Mutating a nanobody against Nosema dynein light chain

Target, the Nosema dynein light chain: MSDAQSVKEDKKESKEEPKNDEPVIEFDKSKKFPEEIKEEVRKALLPMLSKPSPTTISKNLVSMLNKKFGNGWNVVTGGHFSGSFTYIEGFYTECKVKDLVISIFKIYIPQK

Starting nanobody (VHH): EVQLVESGGGLVQAGGSLRLSCVASGINLKNNAAAWYRQPPGNERDWVATIVSTLTSYADSVKGRFTVSRDNAKNTLYLQMNSLEPEDTATYYCWDEPGAIWGQGTLVTVSS

Folding the sequences together gives this model.
């Protein structure tokens, strides 16, 4: 047990505090999903988080995912909801940012 | 007629390696979602790995030890299995989304 009596005289946390406290984007660890796609999702999400819109987030993520990783992507963004989806195993994830939950998954698109 | 034929199974010592193959006919594996599943004796069929184009996803129990890949010229799906453990003992099946069929499987037995 440490007795943390941290009486600090000079808290130069001018740089220690997270500047521009960017919202944390957390992917559900229990979902299996390619890491390189998670990184692209993070990059695309960040600029949308200063003025988040569930509709805009879903549209922009689907557009980016289809362009970079092939068609068949779906994104559902919202607060508290429940749903059930059919998807390619290993290609479903959820991430949380602020009070939003973003479900991201790929389905098989039949080719004729 | 669509067919998936698995091969490459056998008896191997713990710590060893095996490479499984799944040859497809009647369909083209290129750009399709294809996967490996396994069924341990007396248990349900479990997902192992999926490949879509060049993107891969793995079950936690095999990540870092197994690698799924595809040779489009040979229309063949592979599973490279390294650092095998007795818990990997199972009949391994390949699965192709457009075909929606299973092969007869190939048995892998890992002895301690």
């Amino acid at each position: 047990m440490s007795d943390a009596q941290s009486v600090k005289e000079d808290k130069k946390e001018s740089k220690e505090e997270p500047k521009n406290d960017e919202p944390v984007i957390e992917f559900d660890k229990s979902k299996k999903f390619p890491e390189e796609i998670k990184e692209e999702v993070r990059k695309a999400l960040l600029p949308m988080l200063s003025k988040p819109s569930p509709t805009t987030i879903s549209k922009n993520l689907v557009s980016m995912l289809n362009k970079k990783f092939g068609n068949g992507w779906n994104v559902v963004t919202g607060g508290h909801f429940s749903g059930s989806f059919t998807y390619i195993e290993g290609f479903y994830t959820e991430c949380k940012v602020k009070d939003l939950v973003i479900s991201i998954f790929k389905i098989y698109i039949p080719q004729k | 007629e669509v067919q998936l034929v698995e091969s490459g199974g056998g008896l191997v010592q713990a710590g060893g390696s095996l490479r499984l193959s799944c040859v497809a006919s009647g369909i083209n594996l290129k750009n399709n979602a294809a996967a490996w599943y396994r069924q341990p004796p007396g248990n349900e069929r479990d997902w192992v790995a999926t490949i879509v184009s060049t993107l891969t996803s793995y079950a936690d129990s095999v990540k870092g030890r197994f690698t799924v890949s595809r040779d489009n010229a040979k229309n063949t799906l592979y599973l490279q299995m390294n650092s095998l453990e007795p818990e990997d003992t199972a009949t391994y099946y390949c699965w192709d989304e457009p075909g929606a069929i299973w092969g007869q499987g190939t048995l892998v037995t890992v002895s301690s």

The site centered on the target's I88–F91 loop, flanked by K32, P34, Y108 and the helical residues I37 and F69. The nanobody covered it with CDR2, helped by A33 in CDR1, P98 in CDR3 and framework residues W47 and D60, the latter forming a salt bridge with target K32. Numbering is sequential along each chain, rather than an antibody scheme.

Nothing was tested at the bench: all structures and binding effects are computed. Each design was built on the reference, meaning the best design so far, and compared with it.

The first design was L55N/T56I/E97S/P98R. Nanobody L55 had rested against target E36, I37, F69 and F91, and P98 against Y108, while T56 grazed P34 and E97 had no stable partner. This was a much poorer predicted binder, with no reliable docking position. A polar asparagine probably suited the largely hydrophobic pocket badly, though any of the mutations could have contributed.

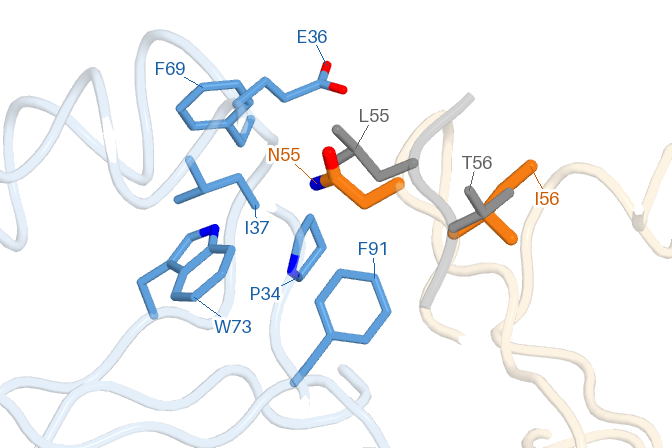
L55N and T56I overlaid on the reference pose near target P34, I37, F69 and F91, with old side chains gray, new ones orange and target residues blue. Only one of the repeated predictions is pictured each time, with dashes for its possible hydrogen bonds; the text counts only contacts that most of the models share.

E97Q on its own changed a CDR3 glutamate that made no lasting contact. It gave a better predicted binder and became the reference. Q97 lay against target Y108, perhaps because a neutral amide is easier than a carboxylate to shield from water beside an aromatic ring.

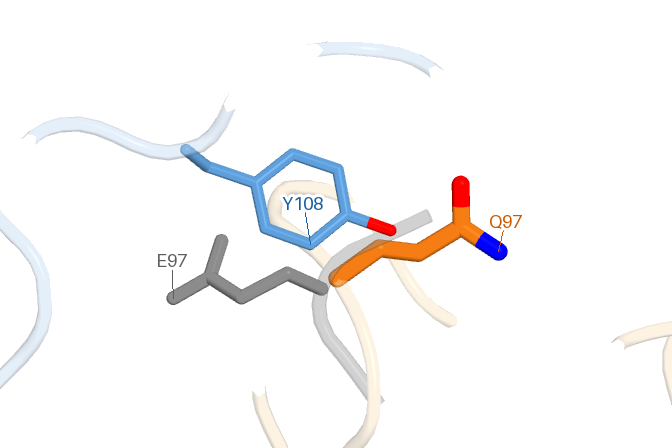
E97Q beside target Y108.

A33V/T50V/L55I/S57M altered residues that all touched the target. A33 met I88 and Y108, L55 occupied its pocket, and T50 and S57 lay on F91 while hydrogen bonding to the backbone of E89 and G90, respectively. The result was a much poorer predicted binder that could not be placed with confidence. Losing both hydroxyls is a plausible cause, although crowding by the new side chains could also explain it.

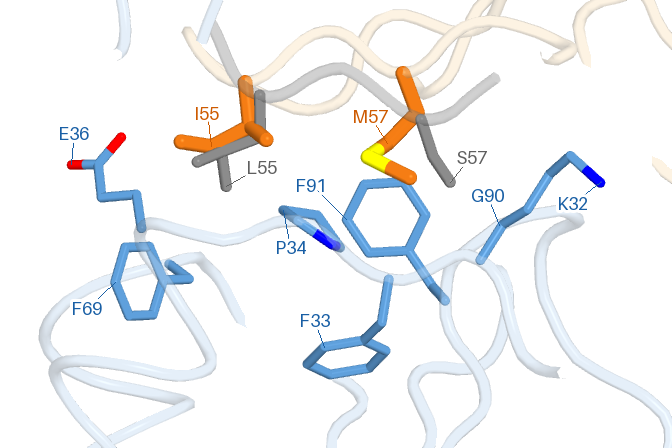
S57M and L55I with target P34, F69, G90 and F91.

P98Q replaced the CDR3 proline that leaned on target Y108. The design was a poorer predicted binder. Glutamine still reached Y108, so the cost may have come from losing proline's rigidity or the fit of its ring against tyrosine.

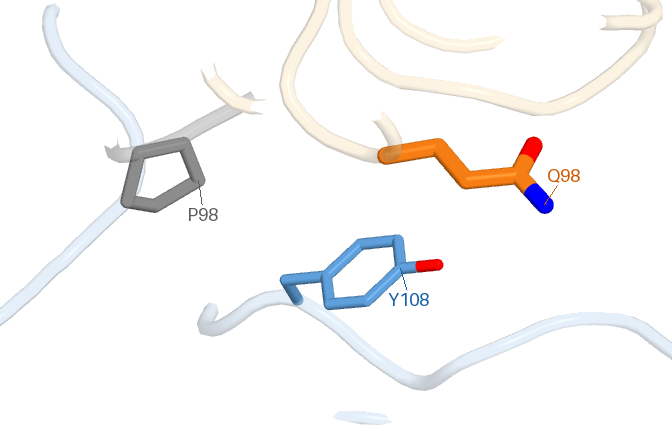
P98Q near target Y108, with the reference overlaid on the new pose.

Next came S57D, at the serine that nestled among target P34, G90 and F91 and hydrogen bonded to the G90 backbone. A much poorer predicted binder resulted, without a trustworthy pose. Aspartate likely brought charge and extra bulk into a snug spot, and it normally cannot donate a side-chain hydrogen bond as serine does.

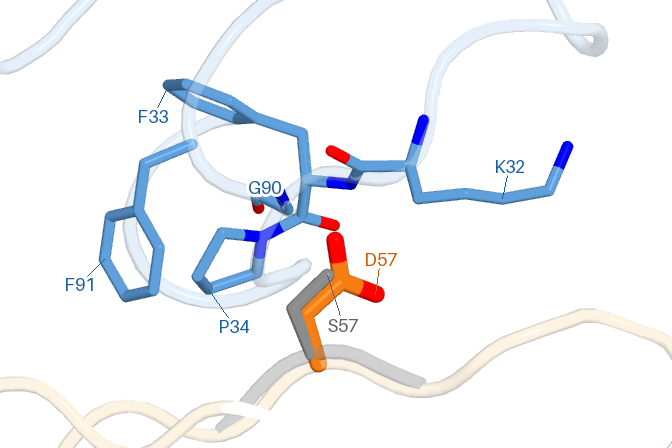
S57D overlaid on the reference pose, near target P34, G90 and F91.

P98G removed the ring that contacted target Y108. This made a much poorer predicted binder. G98 only brushed Y108 and Q111, and nanobody V52 lost its contact with I88. Glycine offers little packing surface and much backbone freedom, which may have loosened the interface beyond CDR3.

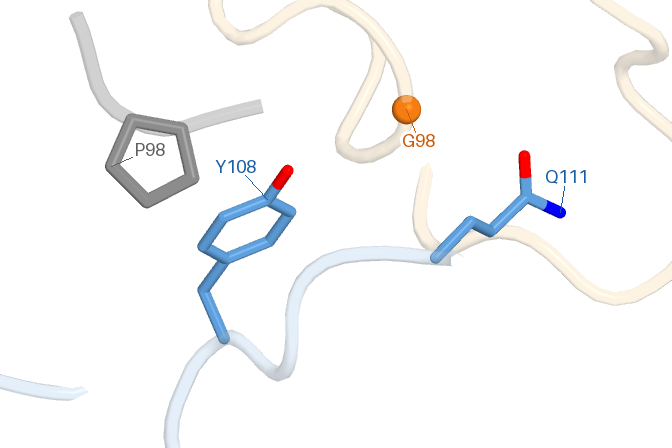
P98G near target Y108 and Q111, with the reference overlaid on the new pose.

In T50W/T54R/W95Y/Q97A, the old T50 had held the target's E89 backbone and touched F91, Q97 had lain against Y108, W95 had skimmed Y108, and T54 had no regular partner. The combination was a much poorer predicted binder, and its placement was uncertain. Tryptophan may have been too large for the threonine's space, and alanine lacked glutamine's reach, but their effects could not be separated.

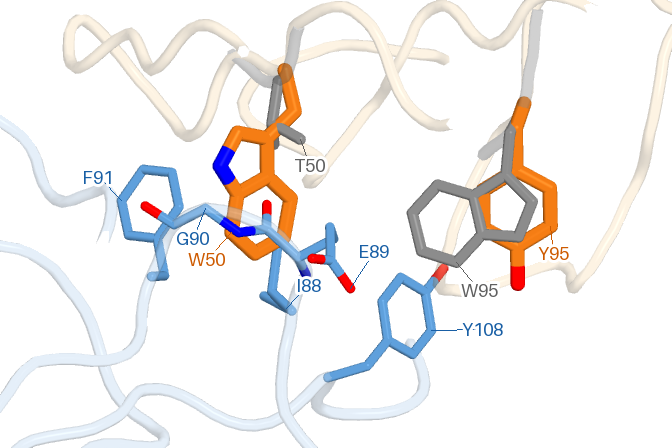
T50W and W95Y overlaid on the reference pose, near target I88, E89, G90, F91 and Y108.

N28L changed a CDR1 asparagine with no consistent target contact. It proved a poorer predicted binder. Leucine found no partner either, so the contacts did not explain the drop.

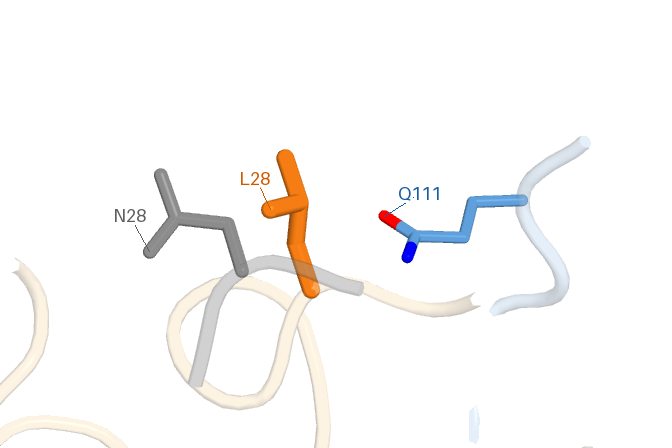
N28L with target Q111.

S57A took the hydroxyl off the serine that bonded to target G90 and touched P34 and F91. The design came out a poorer predicted binder. Alanine still touched G90 but lost the hydrogen bond and the other contacts. Since it cost less than aspartate had, the position seemed to need both small size and a hydroxyl.

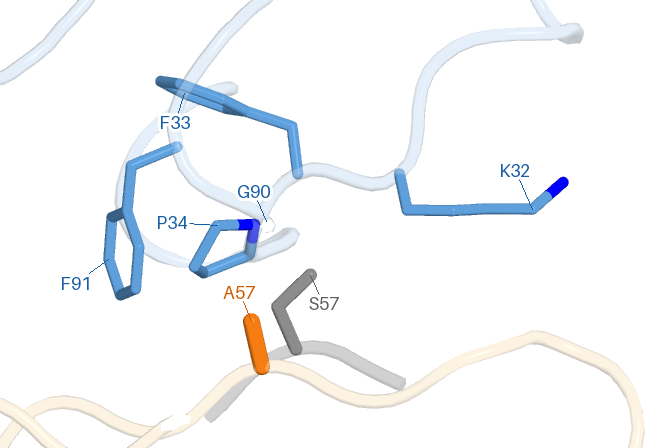
S57A with target P34, G90 and F91.

P98L put a branched hydrophobic side chain in place of the proline on target Y108. That yielded a much poorer predicted binder, even though leucine kept the contact. With glutamine, glycine and leucine all falling short, proline's compact shape or its restraint on the backbone probably mattered more than simply touching the tyrosine.

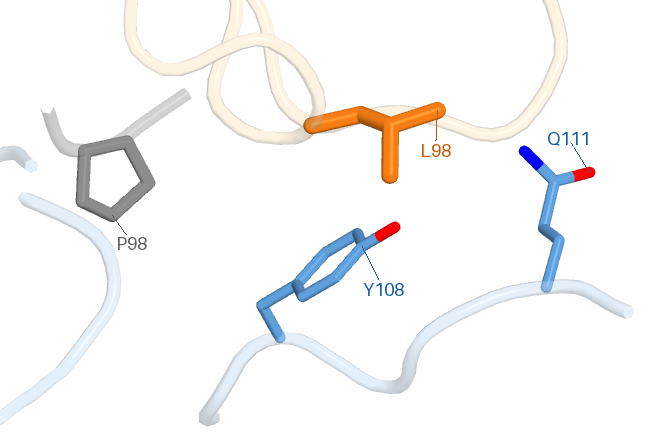
P98L near target Y108 and Q111, with the reference overlaid on the new pose.

A33P/S53G/T54R/A100K changed the alanine touching target I88 and Y108, plus three residues without persistent contacts. It was a better predicted binder, and all four mutations joined E97Q in the reference. P33 kept the alanine's partners, and R54 formed a salt bridge with target E36 and a hydrogen bond to the K68 backbone. G53 and K100 made no lasting contact. Arginine's reach or a stiffer CDR1 could have helped, but no mutation was isolated, and T54R had also been part of a much poorer predicted binder.

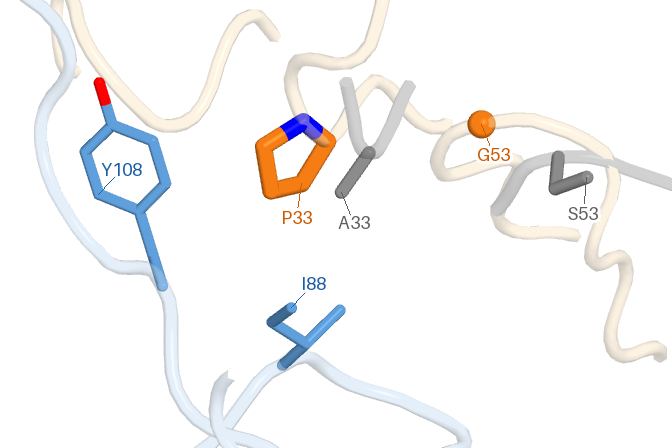
A33P and S53G with target I88 and Y108.

Y58R replaced a CDR2 tyrosine that only grazed target K32. The design was a comparable predicted binder, so the reference stayed. R58 had no stable partner, while nanobody Q97 gained a hydrogen bond to the target's Y87 backbone without a net benefit. The tyrosine's light contact apparently counted for little.

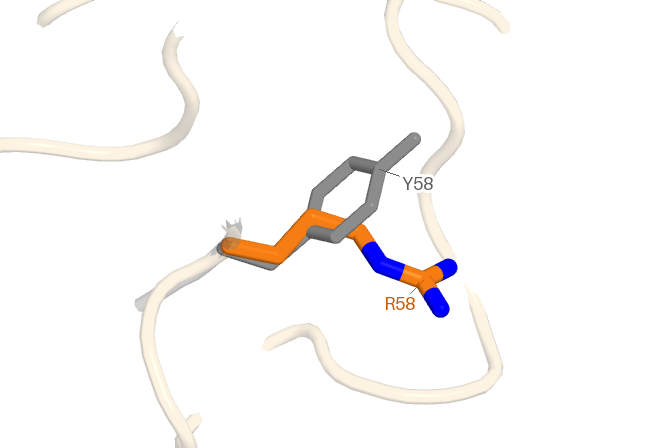
Y58R, with no target residue close enough to draw.

K30S shortened a CDR1 lysine that had no regular contact with the target. This was neither a better nor a poorer predicted binder, and it was not kept. Serine also stayed clear, consistent with a position outside the interface.

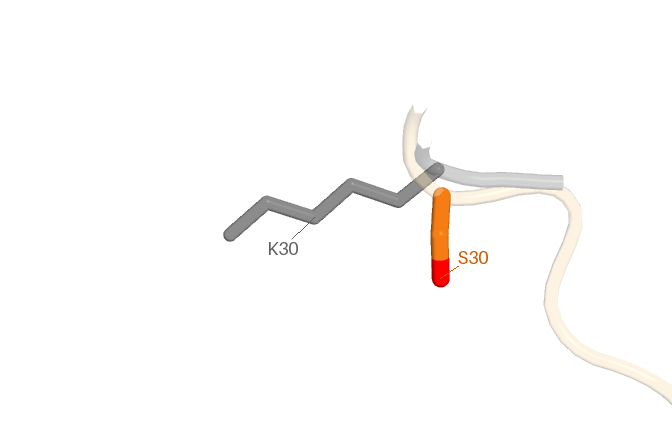
K30S, with no target residue within drawing range.

S57D was then made in the updated reference, where the serine still bonded to target G90 and touched P34 and F91. Again it was a much poorer predicted binder. The nanobody adopted a different pose in which D57 had no stable contact, suggesting that the gains elsewhere could not make room for aspartate here.

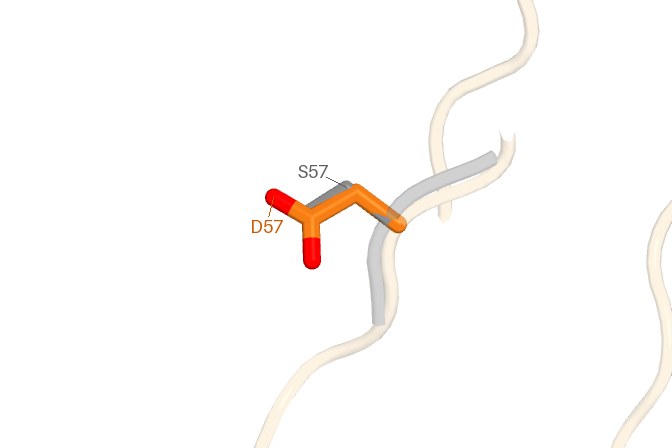
S57D with the reference overlaid on the new pose and no target residue near enough to draw.

T56I changed a threonine in glancing contact with target P34 and F91. The outcome was a poorer predicted binder. Isoleucine touched the same residues just as lightly, so it may have added exposed hydrophobic surface without useful packing.

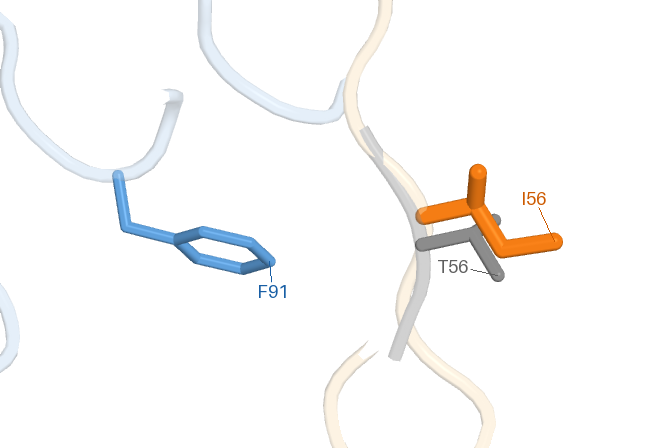
T56I beside target F91.

N32K lengthened a nanobody CDR1 residue that had only skimmed target Y108 and Q111. It produced a better predicted binder and became the reference. The new lysine lay against Y108, and nanobody Q97 gained hydrogen bonds to the backbone of target Y87 and E89. Lysine's long aliphatic stem probably suited the aromatic ring and may have helped seat CDR3. The Y87 bond alone was an unlikely explanation, since it had also appeared with Y58R.

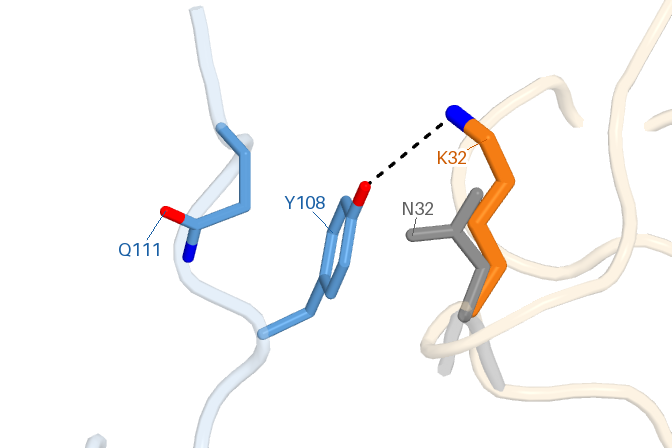
N32K with target Y108 and Q111.

The best design overall carried N32K/A33P/S53G/T54R/E97Q/A100K. It was a much better predicted binder than the starting nanobody, with a confidently modelled interface.

Final nanobody: EVQLVESGGGLVQAGGSLRLSCVASGINLKNKPAAWYRQPPGNERDWVATIVGRLTSYADSVKGRFTVSRDNAKNTLYLQMNSLEPEDTATYYCWDQPGKIWGQGTLVTVSS

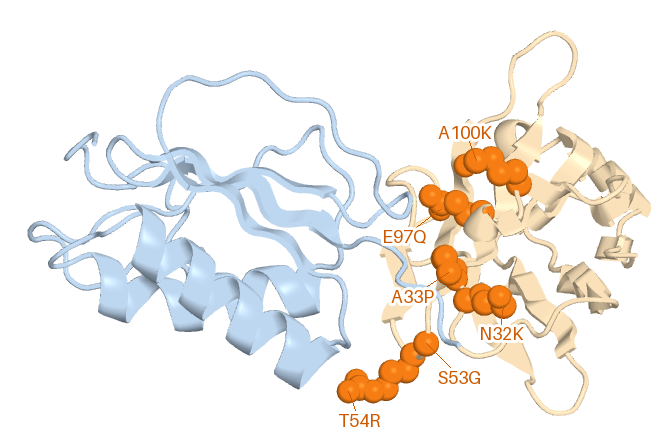
The final complex, with the target pale blue, the nanobody pale orange and side chains that differ from the start as orange spheres.

Against this target, the predictions favored small hydroxyl side chains at nanobody positions 50 and 57, bonding to the backbone of target E89 and G90. Around them, nanobody V52 and L55 covered target F91 and reached I88, I37, F69 and K106, while W47 lay over the loop and D60 paired with target K32. Of these nanobody residues, only S57 was tested alone, so the case for the others rested mainly on their contacts.

Target Y108 was best served by a cluster of nanobody residues: lysine at 32, a compact residue at 33 and proline at 98, with neutral glutamine at 97 bonding to the nearby target backbone. R54 was less certain, as its salt bridge was not among the final design's main contacts. Positions 30 and 58 tolerated the polar substitutions tried. The predictions argued against replacing P98, putting aspartate at 57 or removing its hydroxyl, and adding hydrophobic side chains at 28 or 56, where they found little to pack against.